An arginine on a loop of the target, an Mth938-like domain-containing protein from Hyphomicrobiales, gives this site its character: aromatic side chains of the binder lie against it while acidic ones pair with its charge. The binder is a 64-residue miniprotein. Every structure and binding effect described here is predicted by computation, not measured.

Target sequence: MSFSEDERHLPGRFAIDAYGDGGFRFGDLSHRGSLLALPSGMWAWRCGSPTDLDAAAFERVLQEAEAIDTLLIGTGADLAPLKRDLRQALREAGMVVEVMATGAAARTWNVLIAEERRVAAALLAVA

Starting binder: MARYRVRAIYKNKEGKIVRETFEMEAPEELAKLKPDDIAWALYDEIYKYLGVSEEDIMAGATKV

Predicted complex (target, then binder):
Amino acid sequence: MSFSEDERHLPGRFAIDAYGDGGFRFGDLSHRGSLLALPSGMWAWRCGSPTDLDAAAFERVLQEAEAIDTLLIGTGADLAPLKRDLRQALREAGMVVEVMATGAAARTWNVLIAEERRVAAALLAVA
Amino acid sequence: MARYRVRAIYKNKEGKIVRETFEMEAPEELAKLKPDDIAWALYDEIYKYLGVSEEDIMAGATKV
């Protein structure tokens, strides 16, 4: 199987050095917008608010689910609930799903990647 | 004015992730900032140069 290496924003997993002002900082780069941190790398994520969180938003996560034990979902400035159908679909793919505010998710991501854990993070940007 | 080398990773209009390095001129005072902060300050100019949505870009910059 082959794929183009230029299909990823940033291959590899990086600690999130800062968040806020509508974006994230990692690997000496700035990104405006939400962020999807996967086993495959760091990806720009099209979601801007909890109401955008649907199955299509998690398509890449589901494609990589066999490499993910724990999925962290940062829902913005405050915890917001996931739709039941979405949470169920993610769990049925074999992932433990942890929902929290984006800041907590980013800090948890940093801890878990430092421990070389099989973690992914889907992080809505915050102001 | 000083010259800054920008490293951008972005989704182009065809939906493909590409990498580009280019230079732009900007106030010399930005040189005291870290690469991500320089790119943040130049973000409006970066996405206008690339012709894509700012949410499709990851970028850093350093003084040449």

That arginine is Arg32, and it follows a target strand running from Leu29 to His31. The binder's third strand pairs with this strand, its second helix lies across the target's Arg25, Ser30 and Arg32, and its first two strands meet the target loop around His9. Each variant is made from the current lead, the best design so far, and its replacements are kept only if it takes over that place.

## Variant 1

R19P+A59S scores below the starting design. Arg19, on the binder's second strand, hydrogen-bonds to the backbone of target His9, and Ala59, on the third, pairs backbone to backbone with target Ser30. The variant has no reliable modelled pose. Proline cannot offer arginine's hydrogen bond and tends to disrupt strands, which makes it a suspect, but the serine may share the blame.

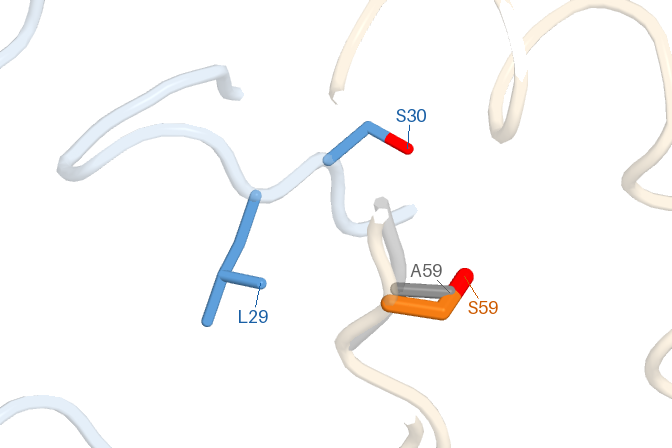
A59S is shown beside target Leu29 and Ser30, with the old side chain gray, the new one orange and target residues blue. Each close-up shows one of several predicted models, with close polar atoms joined by dashes; the description keeps to bonds found in a majority of the models.

## Variant 2

Y10I+M58V is predicted to bind far more weakly than the start. Tyr10, on the binder's first strand, makes no consistent contact, whereas Met58, on the third, nestles among target Phe26, His31, Met42 and Trp43. The variant cannot be placed with confidence. Short, branched valine probably cannot reach as far into that largely aromatic pocket, though losing the tyrosine could also disturb the binder's fold.

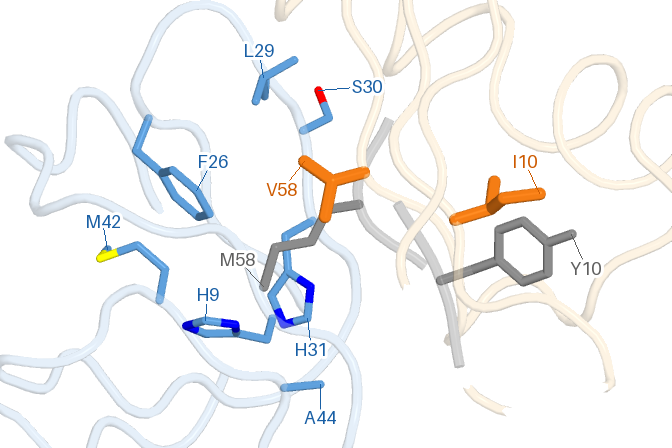
Y10I+M58V is shown with target residues including Phe26, His31 and Met42.

## Variant 3

The calculation disfavors K16R+R19M. Both sit on the binder's second strand, where Lys16 only grazes target Asp6 and Arg19 bonds to the backbone of target His9. No dependable pose emerges. Since lysine to arginine is conservative, the likelier cost is methionine's inability to donate that hydrogen bond.

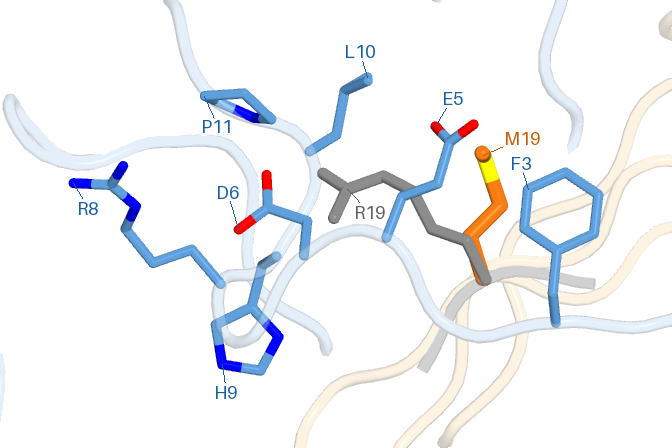
R19M appears beside the target segment that includes Arg8, His9, Leu10 and Pro11.

## Variant 4

K16S+A39G is predicted to bind more tightly than the start and becomes the current lead. Ser16 gives up the glancing contact with target Asp6, while Gly39, in the second helix, brushes target Ser30 where alanine had no steady contact. Binder Trp40 gains a hydrogen bond from its backbone to Ser30, Arg19 now rests on target Pro11, and Glu54 stops packing against target Arg32. Removing a methyl group may let the helix settle closer, but neither replacement is tested alone.

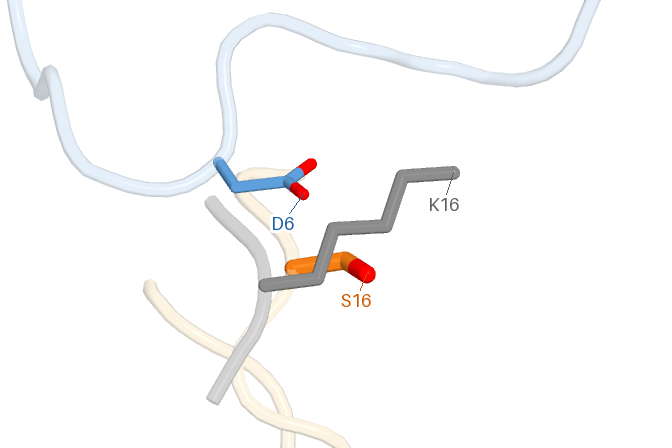
K16S is shown near target Asp6.

## Variant 5

I57M+M58R scores far below the current lead. On the third strand, Ile57 bonds through its backbone to target His31, and Met58 now lies among target His9, Phe26, Leu29, His31, Trp43 and Ala44. The variant's placement is uncertain, but forcing a charged guanidinium group into this mostly nonpolar setting would plausibly be costly.

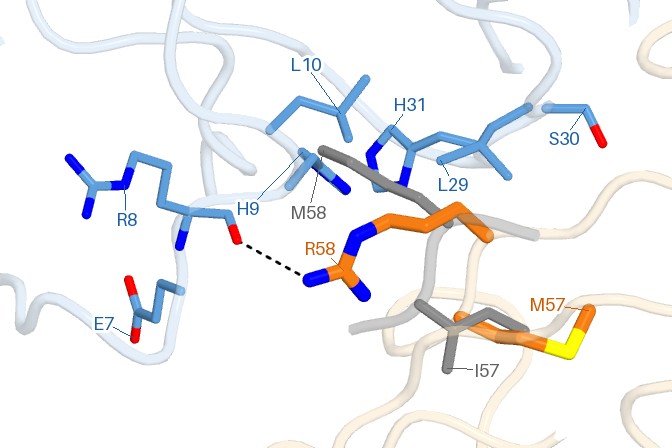
I57M+M58R is drawn with target residues including His9, Leu29 and His31.

## Variant 6

E55Y+M58E is expected to be a much weaker binder than the current lead. Glu55, in a binder loop, only skims target His31, Arg32, Gly33 and Ala44, so suspicion falls mainly on the well-packed Met58. There is no trustworthy pose to inspect, but a carboxylate would probably get little in that pocket in return for shedding its water.

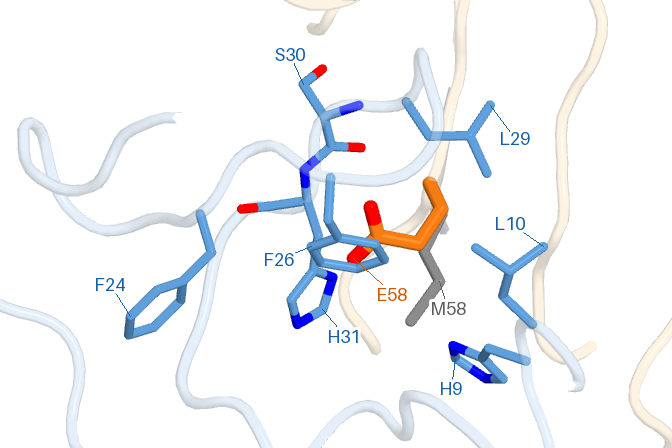
M58E is laid onto the earlier design's pose, among target residues including His9, Phe26, Leu29 and His31.

## Variant 7

K11R+I57L is superior by the score, and both replacements pass into the current lead. On the first strand, Lys11 lightly touches target Asp6, whereas Arg11 lightly touches target His9. Leu57 keeps isoleucine's backbone hydrogen bond to target His31, and binder Arg19 loses its packing against target Pro11. These small shifts do not explain the gain.

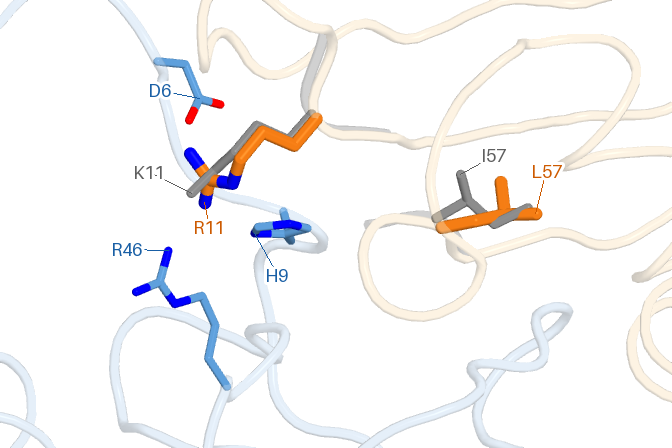
K11R+I57L is shown with target Asp6, His9 and Arg46.

## Variant 8

W40P+E54W is predicted to bind more weakly than the current lead. Trp40 spreads from the second helix across target Asp21, Gly23, Arg25, Ser30 and Arg32. Proline just grazes Arg25 and Ser30 and loses the backbone hydrogen bond to the latter. In the binder's loop, Trp54 still leans on Arg32 but cannot form glutamate's salt bridge. Either loss could matter, and new contacts from binder Arg7 and Ile9 apparently do not compensate.

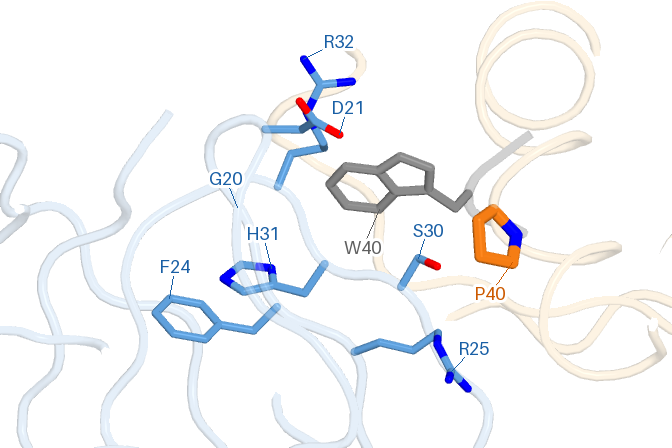
W40P appears with target residues including Asp21, Arg25, Ser30 and Arg32.

## Variant 9

D36N+E55Q is favored by the calculation and becomes the current lead. Asp36, in the second helix, sits close to the like charge of target Asp17. Asn36 instead hydrogen-bonds to Asp17 and to the backbone of target Gly27. It keeps the packing against target Arg25, Asp28 and Leu29, though a backbone bond to Ser30 goes. Gln55 makes the same light contacts as Glu55. The neutral amide at 36 is the more visible explanation, although this pair does not isolate it.

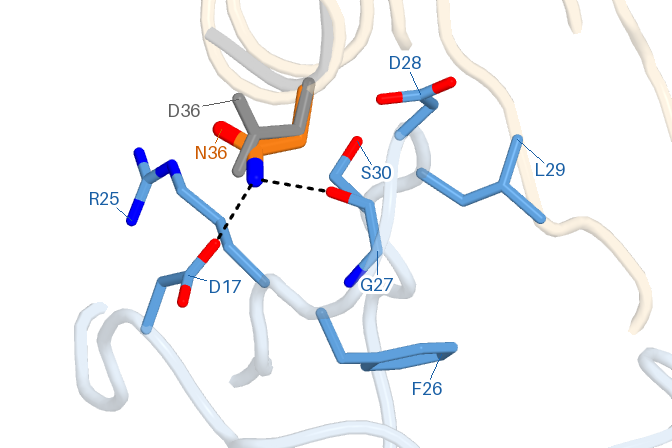
D36N is shown among target residues including Asp17, Arg25, Gly27 and Asp28.

## Variant 10

I9M+A59K is far inferior by the score. Binder Ile9, on the first strand, rests against target His9 and Leu10, while the backbone of Ala59 bonds to target Ser30. The model finds no convincing pose. A long, charged lysine might disturb the strand pairing, or methionine might fit the target loop less well than isoleucine.

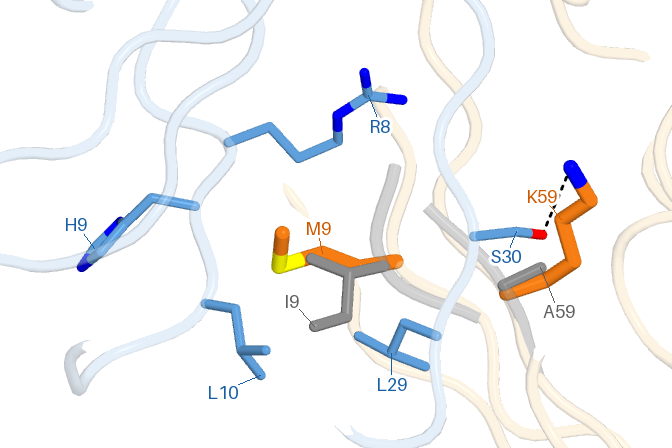
I9M+A59K is drawn with target Arg8, His9, Leu10, Leu29 and Ser30.

## Variant 11

For I9Q+G60F, the prediction is much weaker binding. Glutamine puts a polar group where Ile9 meets target His9 and Leu10, and phenylalanine adds bulk on the third strand where Gly60 just reaches target Asp28 and Leu29. Lost hydrophobic contact and crowding are both plausible, and without a reliable pose the cause stays open.

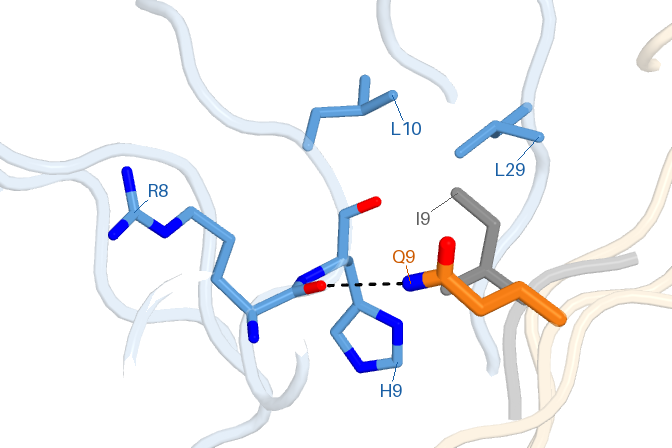
I9Q is shown beside target Arg8, His9, Leu10 and Leu29.

## Variant 12

R7L+A59V scores about level with the current lead and is not kept. Arg7, on the first strand, brushes target Asp28 and Leu29, and Leu7 brushes only Leu29. Val59 preserves the backbone hydrogen bonds to target Ser30, although binder Ile9 and Ile17 lose their packing against target His9. Position 59 thus appears to accept a modestly larger side chain that suits a strand.

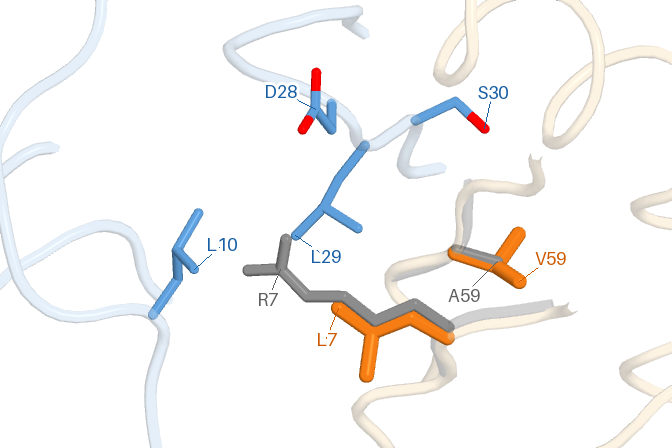
R7L+A59V appears with target Leu10, Asp28, Leu29 and Ser30.

## Variant 13

N36A+G60S is expected to be a weaker binder than the current lead. Ala36 retains the packing and the backbone pairing with target Asp28, but lacks the amide that bonds to target Asp17 and Gly27. Ser60 sits more fully against target Leu29 than glycine does, while binder Pro35 loses its contact with Asp28. The missing amide is a reasonable explanation, though the serine may contribute.

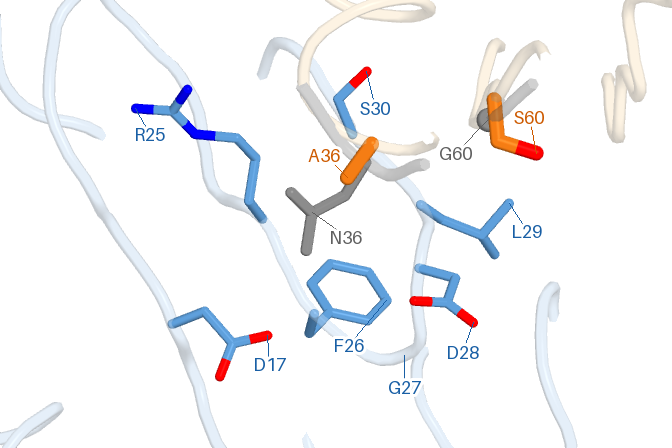
N36A+G60S is shown with target residues including Asp17, Gly27, Asp28 and Leu29.

## Variant 14

The calculation strongly disfavors N36D+M58T. Returning to Asp36 forfeits the hydrogen bonds to target Asp17 and Gly27. Thr58 hydrogen-bonds to target His9 and His31 and still touches Leu29, but no longer reaches Phe26, Met42, Trp43 or Ala44. Nearby, binder Tyr43 and Glu54 lose packing, and the backbone bond from Leu57 shifts from target His31 to Arg32. The new polar contacts seem a poor exchange for a filled pocket, with the aspartate probably adding to the cost.

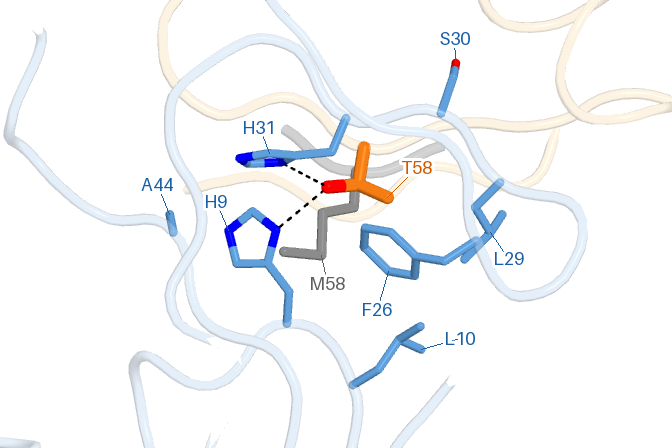
M58T is drawn among target residues including His9, Phe26, Leu29 and His31.

## Variant 15

Q55Y+A59W scores far below the current lead. Gln55 has only light contacts around target Arg32, whereas Ala59 belongs to the strand pairing at target Ser30. The variant has no well-defined pose. Tryptophan may be too large for a position that accepts valine, but Tyr55 also appears in the heavily disfavored variant 6 and cannot be cleared.

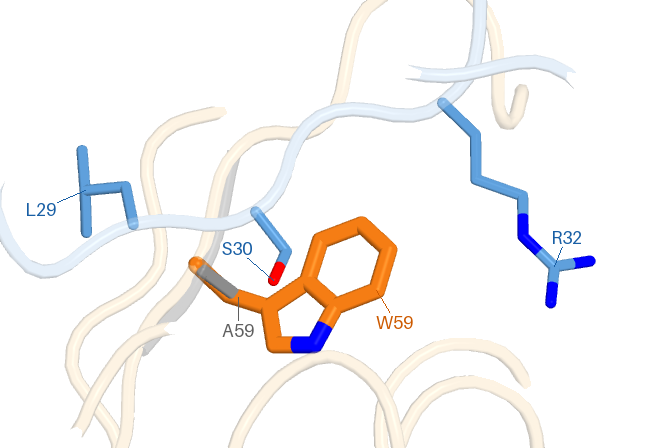
A59W is shown beside target Leu29, Ser30 and Arg32.

## Variant 16

T21Y+N36E leaves predicted binding essentially unchanged, so the current lead stands. Position 21, on the binder's second strand, has no steady target contact with either side chain. Glu36 keeps the packing against target Arg25, Asp28 and Leu29, but loses asparagine's hydrogen bonds and brings its charge near target Asp17 and Asp28. It does gain a backbone bond to target Ser30, yet the contacts hardly explain the tolerance. Negative charge at 36 is evidently not always decisive.

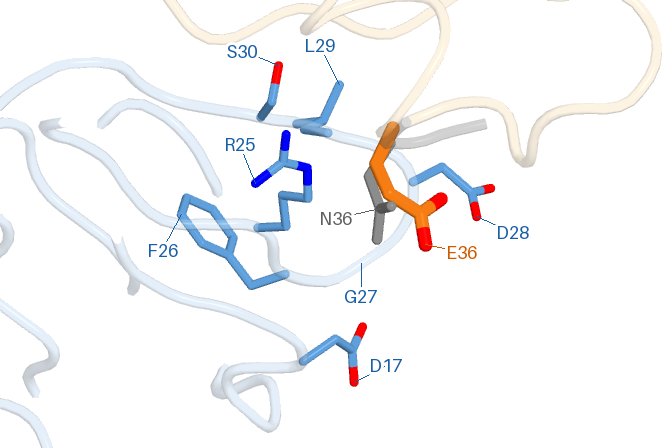
N36E appears with target residues including Asp17, Arg25 and Asp28.

## Variant 17

N36D+G60S is predicted to bind far more weakly than the current lead. Asp36 has no steady target contact here, losing all of asparagine's interactions, and Ser60, like glycine, only skims target Asp28 and Leu29. Binder Pro35 comes off Asp28, and Trp40 and Ala59 each lose a hydrogen bond to target Ser30, while Asp37 gains one. Variant 13 differs only in having alanine at 36 and drops less, so aspartate is the poorer choice in this background. Perhaps it is too short to steer its charge aside as glutamate might.

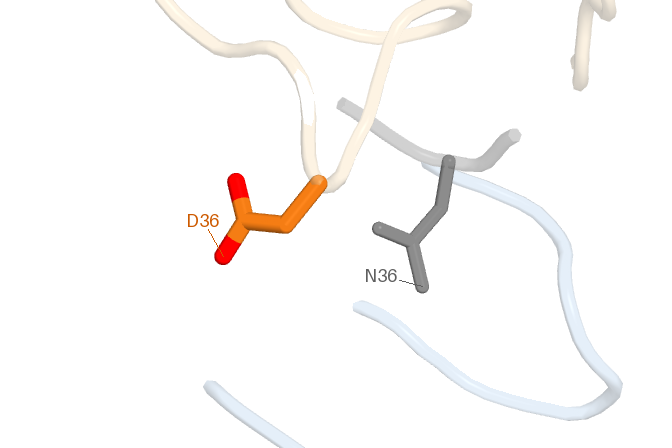
N36D is shown with the old binder laid onto the new pose, where no target residue is close enough to be drawn.

## The final design

The best design overall is variant 9, which carries K11R+K16S+D36N+A39G+E55Q+I57L. It is predicted to bind far more tightly than the start, and its interface is modelled with confidence.

Final binder: MARYRVRAIYRNKEGSIVRETFEMEAPEELAKLKPNDIGWALYDEIYKYLGVSEQDLMAGATKV

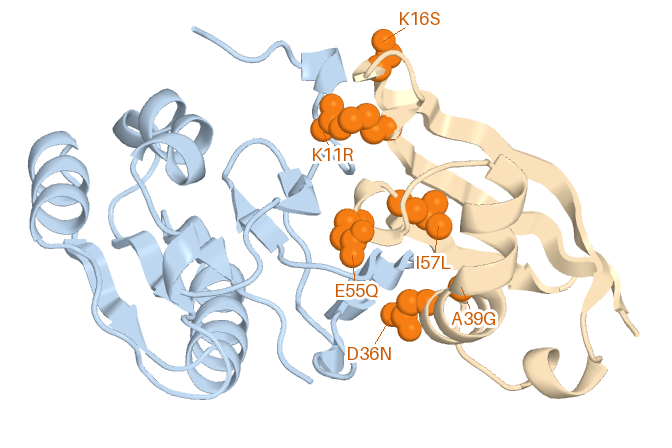
The whole final complex is shown with the target pale blue, the binder pale orange and the side chains that differ from the start as orange spheres.

## What the target wants

The predictions favor a binder strand paired with target Ser30, with a long, flexible, nonpolar side chain at binder position 58 reaching toward target Phe26, His31 and Trp43. Methionine serves here, and every variant with a shorter or charged substitute scores far lower, though always alongside a second replacement. Next along the binder, alanine or valine suits position 59 and glycine suits 60, while variants with large side chains at either fare badly.

On the binder's helix, the calculation favors Asn36, a neutral partner for target Asp17 and Gly27. Glutamate appears tolerable there, but aspartate is best avoided. The favored designs also keep the broad ring of Trp40 and the charge of Glu54 against target Arg32. Binder Tyr43 and Asp44 join them there, and Asp37 pairs with target Arg25, although these three are never varied.

At the target's His9 loop, the predictions support keeping the binder's hydrophobic Ile9 and hydrogen-bonding Arg19. They disfavor the variants that put proline at binder position 19 or 40, within a contacting strand or helix.